The target was a bacterial protein of the YceI family. Its binding site spanned several β-strands and their neighboring loops.

Target sequence: MLIETGAKVRTAWVIDSAHSVIEFSVRHMVVSTVKGYFRRFEGIIHADEDQPENSQVEAKIEASSIDTGDSKRDEHLRSDDFFNTESFPYISFSSTKIERTSENTADVHGNLTIRDVTLPVVLHTTFEGQLIDAYGKQRAAFSAETEINRKDYGLRWNALLESGQAVVSDKVKITLHIAAVKSE

The starting design was a 94-residue minibinder that met this site with two helices.

Starting sequence: SEDEEEEREYFESLAKVFVRKARILLEDNGGELTEEDIQSLLFWFQIYLQRFRRKGYFELAEKFFKKSEEFMKDRSKEVLEKIKELYKKEILER

Here is the predicted structure of the unmutated complex.
């Protein structure tokens, strides 16, 4: 049961994973940026339309859905050496605080769990717009960015993305292009 | 700066993002896009064009459009025609 204060009932917006993108990128000091995607994920935005700061976001990503375009690298990323998807099948996010930073931007604070490590992150989020789709459903688009240090999550070794070339950045950029559909 | 280089790389990658999503949707539907898929692709395409425009990255916007056009021309006439209209409206006429 939601805590009610009259006009503060949250509205559910379900993330449409088929029309959303979760991308990460890691810089390689000698070569270009290596990019990857998670193909399967789900999430929900409990939106407070009157006071967006009271909204809440939860998401789960199937870690095994990692796709860097190289099947051998993807198998390595799923293994005990990195994500260990057999033991830790989900990467998860749960928001803790939302701070509006402009008319259409906000910092979404939350806890990101990778493997057995949970750490705070900030998603620098932009509301990109909304439309009514062909079926009469309201759709909203959000873009978000954040950066993590993979070593803080214990992702330190055997993350060979290329031919064993020397330096892979500790910093991982995460970019989200999120489409969400209003439940009501 | 490193921040400026990362921003440019983001914009340079948007064609791959668009094409990858379109490819997956086509694969899921046996080579065709549903009406919902088309609306979603066009919605994001317009958002990306507006971002190119706001930043003044018109040469990158052209590359983005041409790569997207090249992918779509043998795969969806409706998307192809509509991304041409969006490019004209958001980039060429503004």
């Amino acid at each position: 049961m939601l805590i009610e204060t009259g006009a503060k009932v949250r509205t559910a917006w379900v993330i449409d994973s088929a029309h959303s993108v979760i991308e990460f990128s890691v810089r390689h000091m000698v070569v270009s940026t290596v990019k990857g995607y998670f193909r399967r994920f789900e999430g929900i935005i409990h939106a407070d339309e009157d006071q967006p700061e009271n909204s809440q976001v939860e998401a789960k990503i199937e870690a095994s859905s990692i796709d860097t375009g190289d099947s051998k690298r993807d198998e390595h990323l799923r293994s005990d050496d990195f994500f260990n998807t057999e033991s830790f099948p989900y990467i998860s996010f749960s928001s803790t605080k939302i701070e509006r930073t402009s008319e259409n931007t906000a910092d979404v604070h939350g806890n990101l769990t990778i493997r057995d490590v949970t750490l705070p992150v900030v998603l620098h989020t932009t509301f990109e717009g909304q439309l009514i789709d062909a079926y009469g459903k309201q759709r909203a688009a959000f873009s978000a960015e954040t950066e993590i240090n993979r070593k803080d999550y214990g992702l330190r070794w055997n993350a060979l993305l290329e031919s064993g070339q020397a330096v892979v950045s500790d910093k991982v950029k995460i970019t989200l292009h999120i489409a969400a559909v209003k439940s009501e | 700066s490193e921040d400026e280089e990362e921003e440019r790389e983001y914009f340079e990658s948007l064609a791959k993002v668009f094409v990858r999503k379109a490819r997956i949707l086509l694969e899921d539907n046996g080579g065709e896009l549903t009406e919902e898929d088309i609306q979603s692709l066009l919605f994001w395409f317009q958002i990306y064009l507006q971002r190119f425009r706001r930043k003044g990255y018109f040469e990158l916007a052209e590359k983005f459009f041409k790569k997207s056009e090249e992918f779509m021309k043998d795969r969806s006439k409706e998307v192809l025609e509509k991304i041409k209209e969006l490019y004209k409206k958001e980039i060429l006429e503004r």

All structures and outcomes described here were computed, and none was tested experimentally. Each new design was made by mutating the working design, the best binder up to that point, and was compared with it.

The double mutation R20L/W44T ranked lower than the start. On binder helix 1, Leu20 kept the arginine's contact with target Tyr37 and added Val21. On helix 2, Trp44 had hydrogen-bonded to the backbone of target His19 and rested against Ala141, His177 and Ile178, whereas Thr44 made no lasting contact. The binder also shifted. Losing the large ring was the likelier cause, although neither mutation was tried alone.

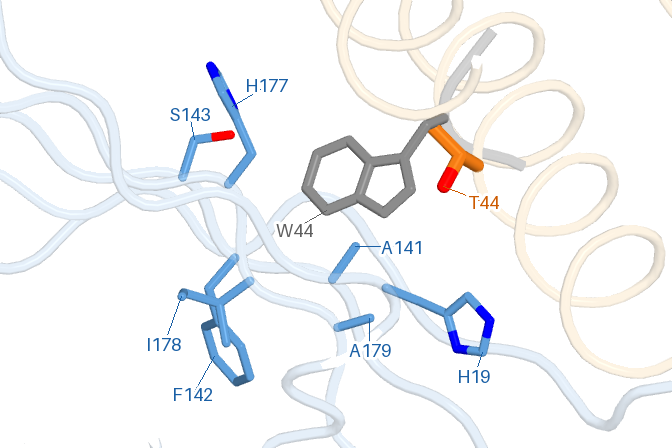
W44T, with the old side chain in gray, the new one in orange, and target residues including His19, Ala141 and His177 in blue. The close-ups each come from a single predicted structure, whose polar contacts are dashed; only those that persist from model to model count as bonds in the text.

R20Y/E36W scored far above the start and became the working design. Tyr20, like the arginine, lay against target Tyr37. Glu36 had formed a salt bridge with target Arg139 but sat near the acidic Asp16 and Asp133. Trp36 instead hydrogen-bonded to Asp16 and His19 and leaned on His19, Leu131, Asp133 and Arg139. Either mutation could have supplied the gain.

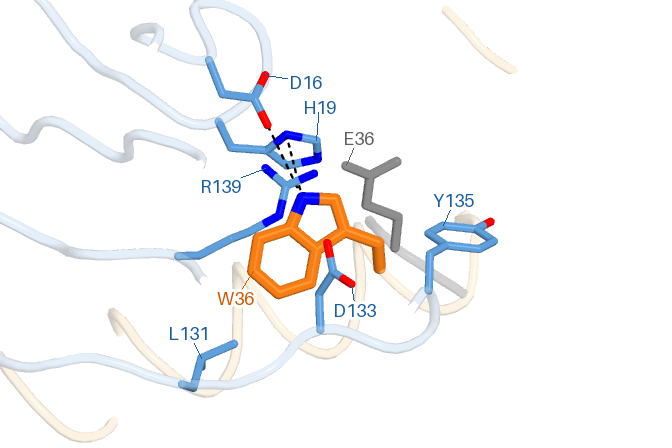
E36W among target Asp16, His19, Leu131, Asp133 and Arg139.

S40M was predicted to boost binding and was kept. Both side chains touched target His19 from helix 2, but the longer, nonpolar methionine plausibly covered the ring better. Elsewhere, binder Trp44 reached target Ala179 and binder Arg54 paired with target Glu128, while binder Gln39 lost contact with target Asp133 and Ala134.

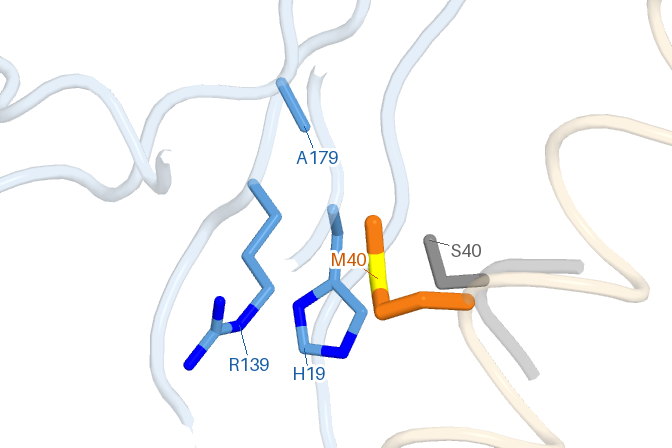
S40M beside target His19, Arg139 and Ala179.

For K21A/F43I, the predicted effect was strongly negative. Lys21 on helix 1 had hydrogen-bonded to the target backbone at Ala18 and Ser20, whereas alanine only grazed Val21. Phe43 on helix 2 had covered target Gln130, Leu131 and Ala141, of which isoleucine retained just Leu131. Both smaller side chains gave up contact, so either might have been responsible.

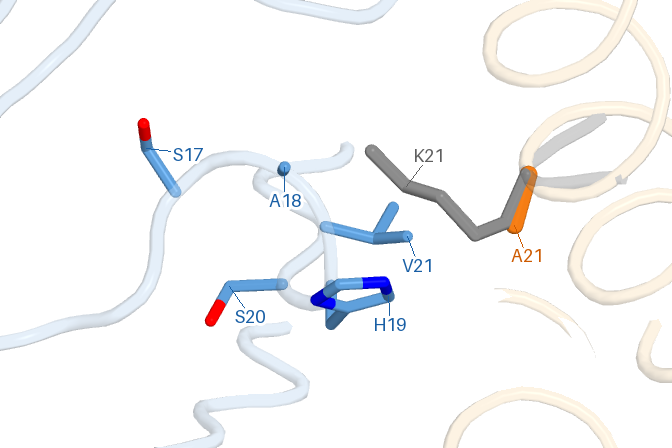
K21A beside the target segment from Ser17 to Val21.

K16D ranked about level with the working design and was not adopted. Lys16 on helix 1 had rested against target Lys35, while the shorter aspartate scarcely reached Lys35 or Tyr37. Reversing the charge produced no salt bridge, and the original contact appeared to matter little.

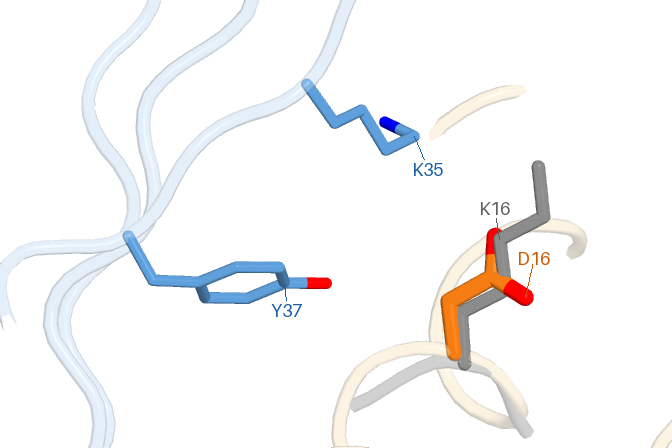
K16D near target Lys35 and Tyr37.

Y10R left predicted binding essentially unchanged and was set aside. This helix 1 position traded the tyrosine's contact with target Thr175 for a salt bridge with Glu145, perhaps an exchange of similar value.

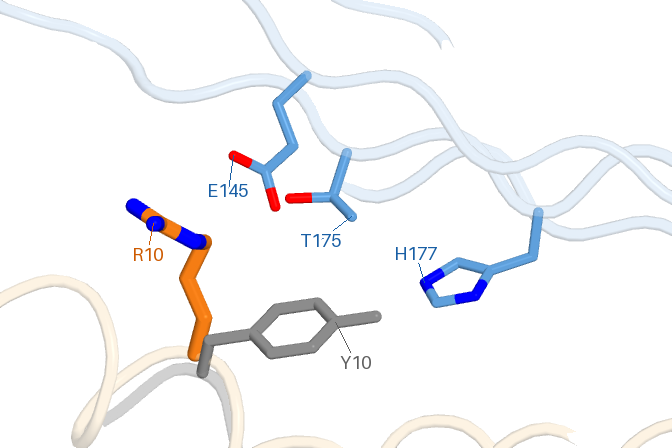
Y10R near target Glu145, Thr175 and His177.

The predicted effect of E6W was neutral, and the mutation was dropped. Glu6 on helix 1 had sat near the like charge of target Glu147, while tryptophan lay against Lys173. Salt bridges also appeared from binder Glu2 and Glu5 to target Lys171 and Arg27, respectively. The contacts did not explain the lack of benefit.

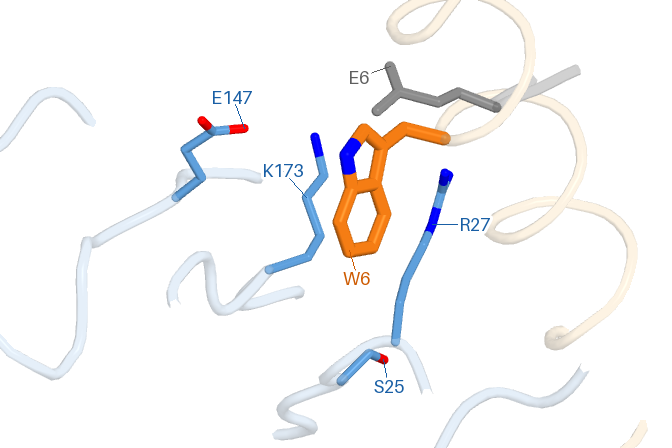
E6W near target Arg27, Glu147 and Lys173.

L25K scored below the working design. Leu25 on helix 1 had pressed against target His19, but lysine only brushed Ala18 and His19, and binder Lys21 no longer nestled against Ala18. This target loop seemed to prefer a nonpolar neighbor here, probably because a charged group is costly to remove from water.

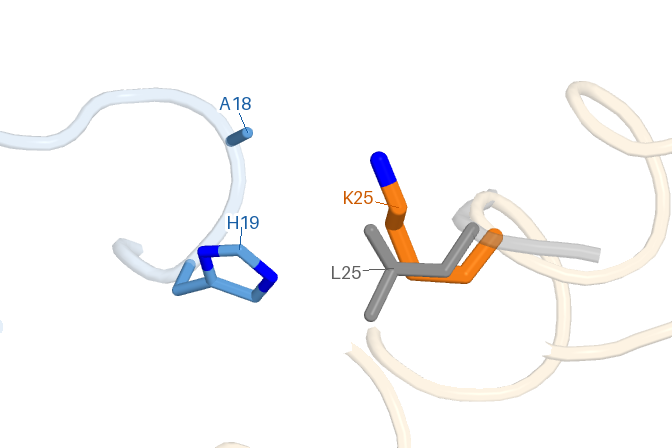
L25K beside target Ala18 and His19.

K21M made no appreciable difference to the ranking and was not retained. Methionine lost the lysine's hydrogen bonds to the target backbone but stayed against His19 and Val21. Those bonds thus looked dispensable when a long side chain remained to supply nonpolar contact.

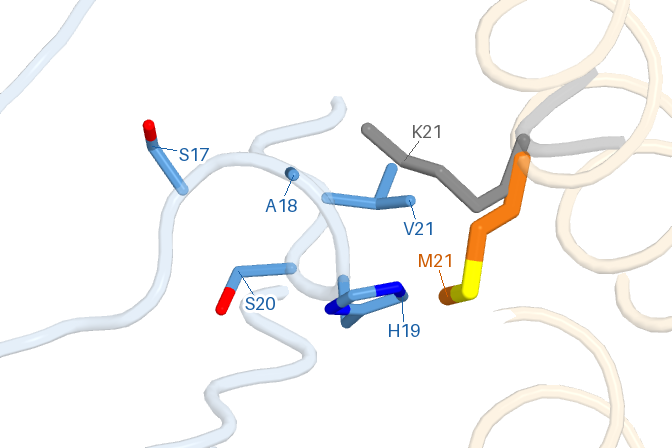
K21M beside target Ala18, His19, Ser20 and Val21.

M40Q was predicted to diminish binding. Glutamine preserved the contact with target His19 and even added a hydrogen bond to Arg139. Since methionine outranked both serine and the similarly sized glutamine, nonpolar character probably mattered here. A new hydrogen bond need not repay the cost of burying an amide.

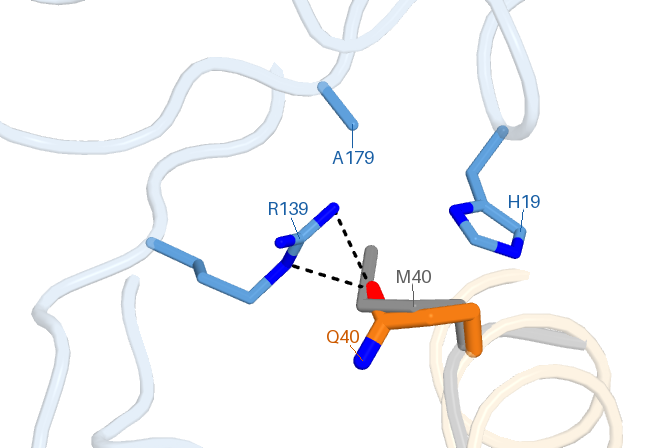
M40Q beside target His19, Arg139 and Ala179.

E6Q scored on a par with the working design, so Glu6 stayed. Glutamine removed the negative charge near target Glu147 and made only glancing contact with it and Lys173. Together with E6W, this suggested that any repulsion there was minor.

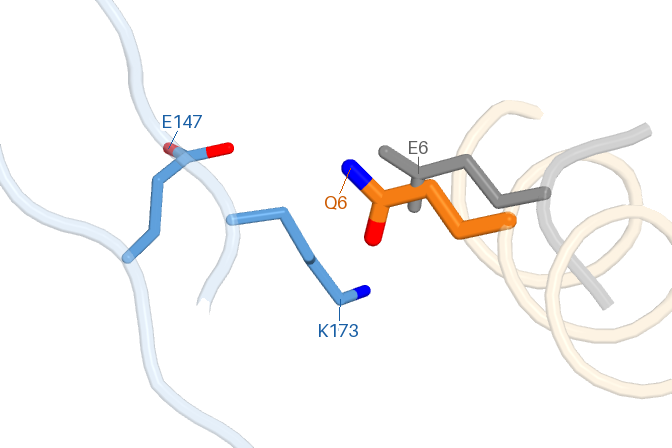
E6Q near target Glu147 and Lys173.

W36E/R51K ranked higher and became the working design. Trp36 had by then been touching only target Asp133 and Arg139. The restored glutamate regained its salt bridge with Arg139 and its contact with His19, despite the nearby Asp16. Farther along helix 2, Lys51 preserved the arginine's salt bridge with target Glu128. The two contributions could not be separated, but tryptophan was evidently not required at position 36.

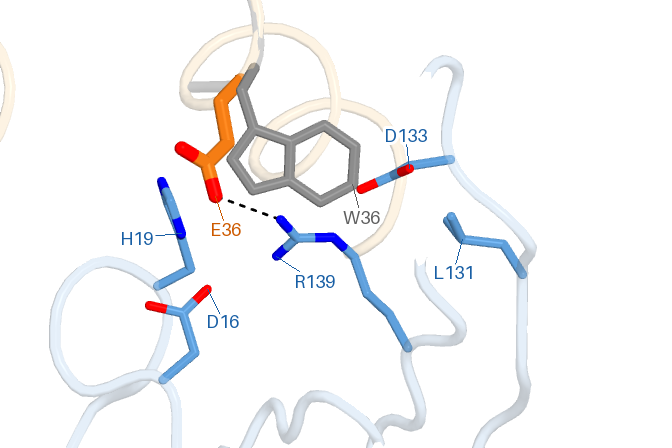
W36E among target Asp16, His19, Asp133 and Arg139.

With F43Y, predicted binding held steady, and phenylalanine was retained. Tyrosine still covered target Leu131 and Ala141, and it hydrogen-bonded to the backbone of Gly129 and Gln130. The shared aromatic ring appeared to do the useful work, with no net benefit from the hydroxyl.

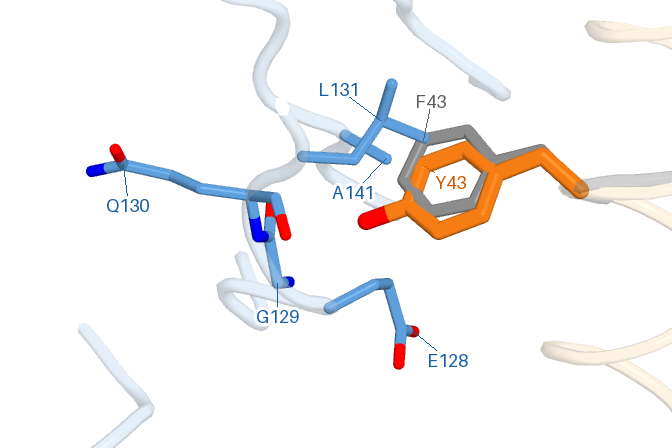
F43Y against target Gly129, Gln130, Leu131 and Ala141.

E36H/I47Y ranked far lower than the working design. His36 touched target Asp133, Tyr135 and Arg139, but a hydrogen bond replaced the salt bridge to Arg139. On helix 2, Tyr47 kept the isoleucine's contact with target Glu128 and added hydrogen bonds to it. The lost charge pair or the bulkier residue at position 47 might have been costly, though the contacts did not settle which.

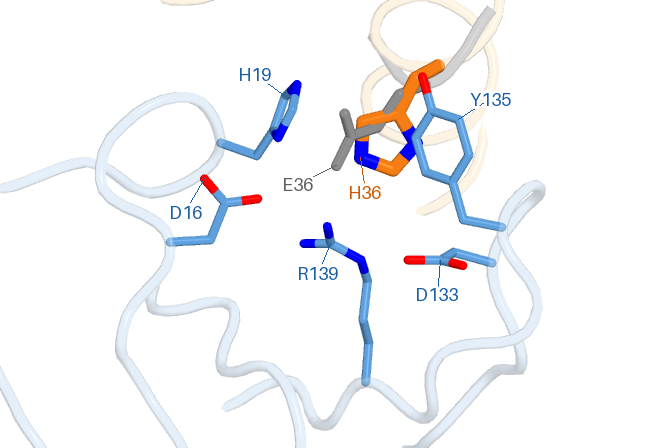
E36H among target Asp16, His19, Asp133, Tyr135 and Arg139.

Y10F scored about the same as the working design and was not carried forward. Phenylalanine kept the tyrosine's contacts with target Glu145 and Thr175 and added His177, suggesting that the hydroxyl contributed little.

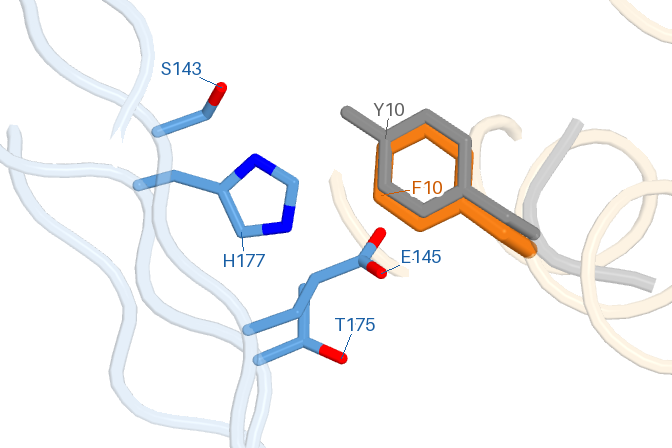
Y10F near target Glu145, Thr175 and His177.

The predicted effect of F43L/K51L was negative. Phe43 had spanned target Gly129, Gln130, Leu131 and Ala141, while leucine reached only Leu131. Leu51 lost the salt bridge to target Glu128 and hardly met that residue. The shrunken contact at position 43 echoed F43I, but in both designs a second mutation could have contributed.

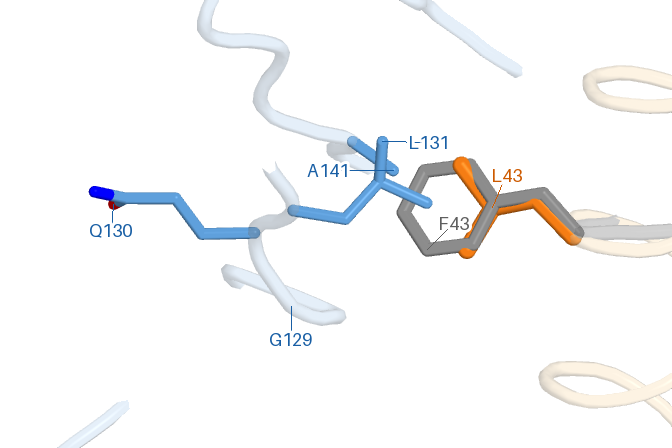
F43L against target Gly129, Gln130, Leu131 and Ala141.

The best design overall was the one produced by W36E/R51K. It ranked far higher than the start, and its interface was predicted with confidence. Because position 36 had returned to glutamate, its net mutations were R20Y/S40M/R51K.

Final sequence: SEDEEEEREYFESLAKVFVYKARILLEDNGGELTEEDIQMLLFWFQIYLQKFRRKGYFELAEKFFKKSEEFMKDRSKEVLEKIKELYKKEILER

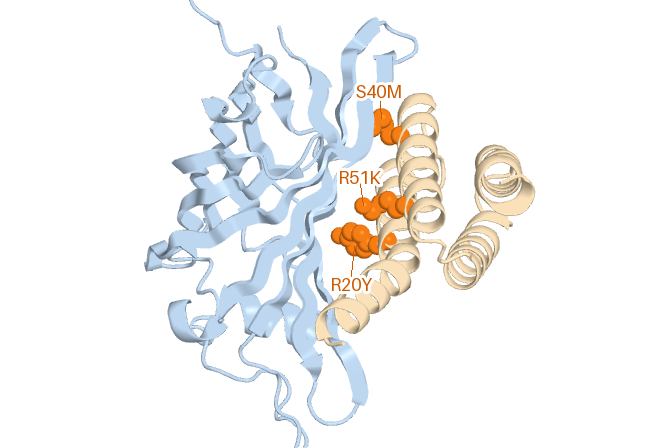
The final complex, with the target in pale blue, the binder in pale orange, and the side chains changed from the start as orange spheres.

Taken together, the predictions favored large aromatic side chains against the target's strands: tryptophan at binder position 44, and phenylalanine or tyrosine at 43. Around target His19, single mutations supported the nonpolar binder residues Met40 and Leu25, while either lysine or methionine served at 21. The best design also placed Tyr20 against target Tyr37, Glu36 opposite target Arg139, and Ile47 and Lys51 beside target Glu128, although none of these was tested alone. Binder positions 6, 10 and 16 tolerated every substitution tried. The predictions argued against polar replacements at 25 and 40 and, on the less certain evidence of paired mutations, against shrinking the side chains at 21, 43 or 44, removing the positive charge at 51, or combining His36 with Tyr47.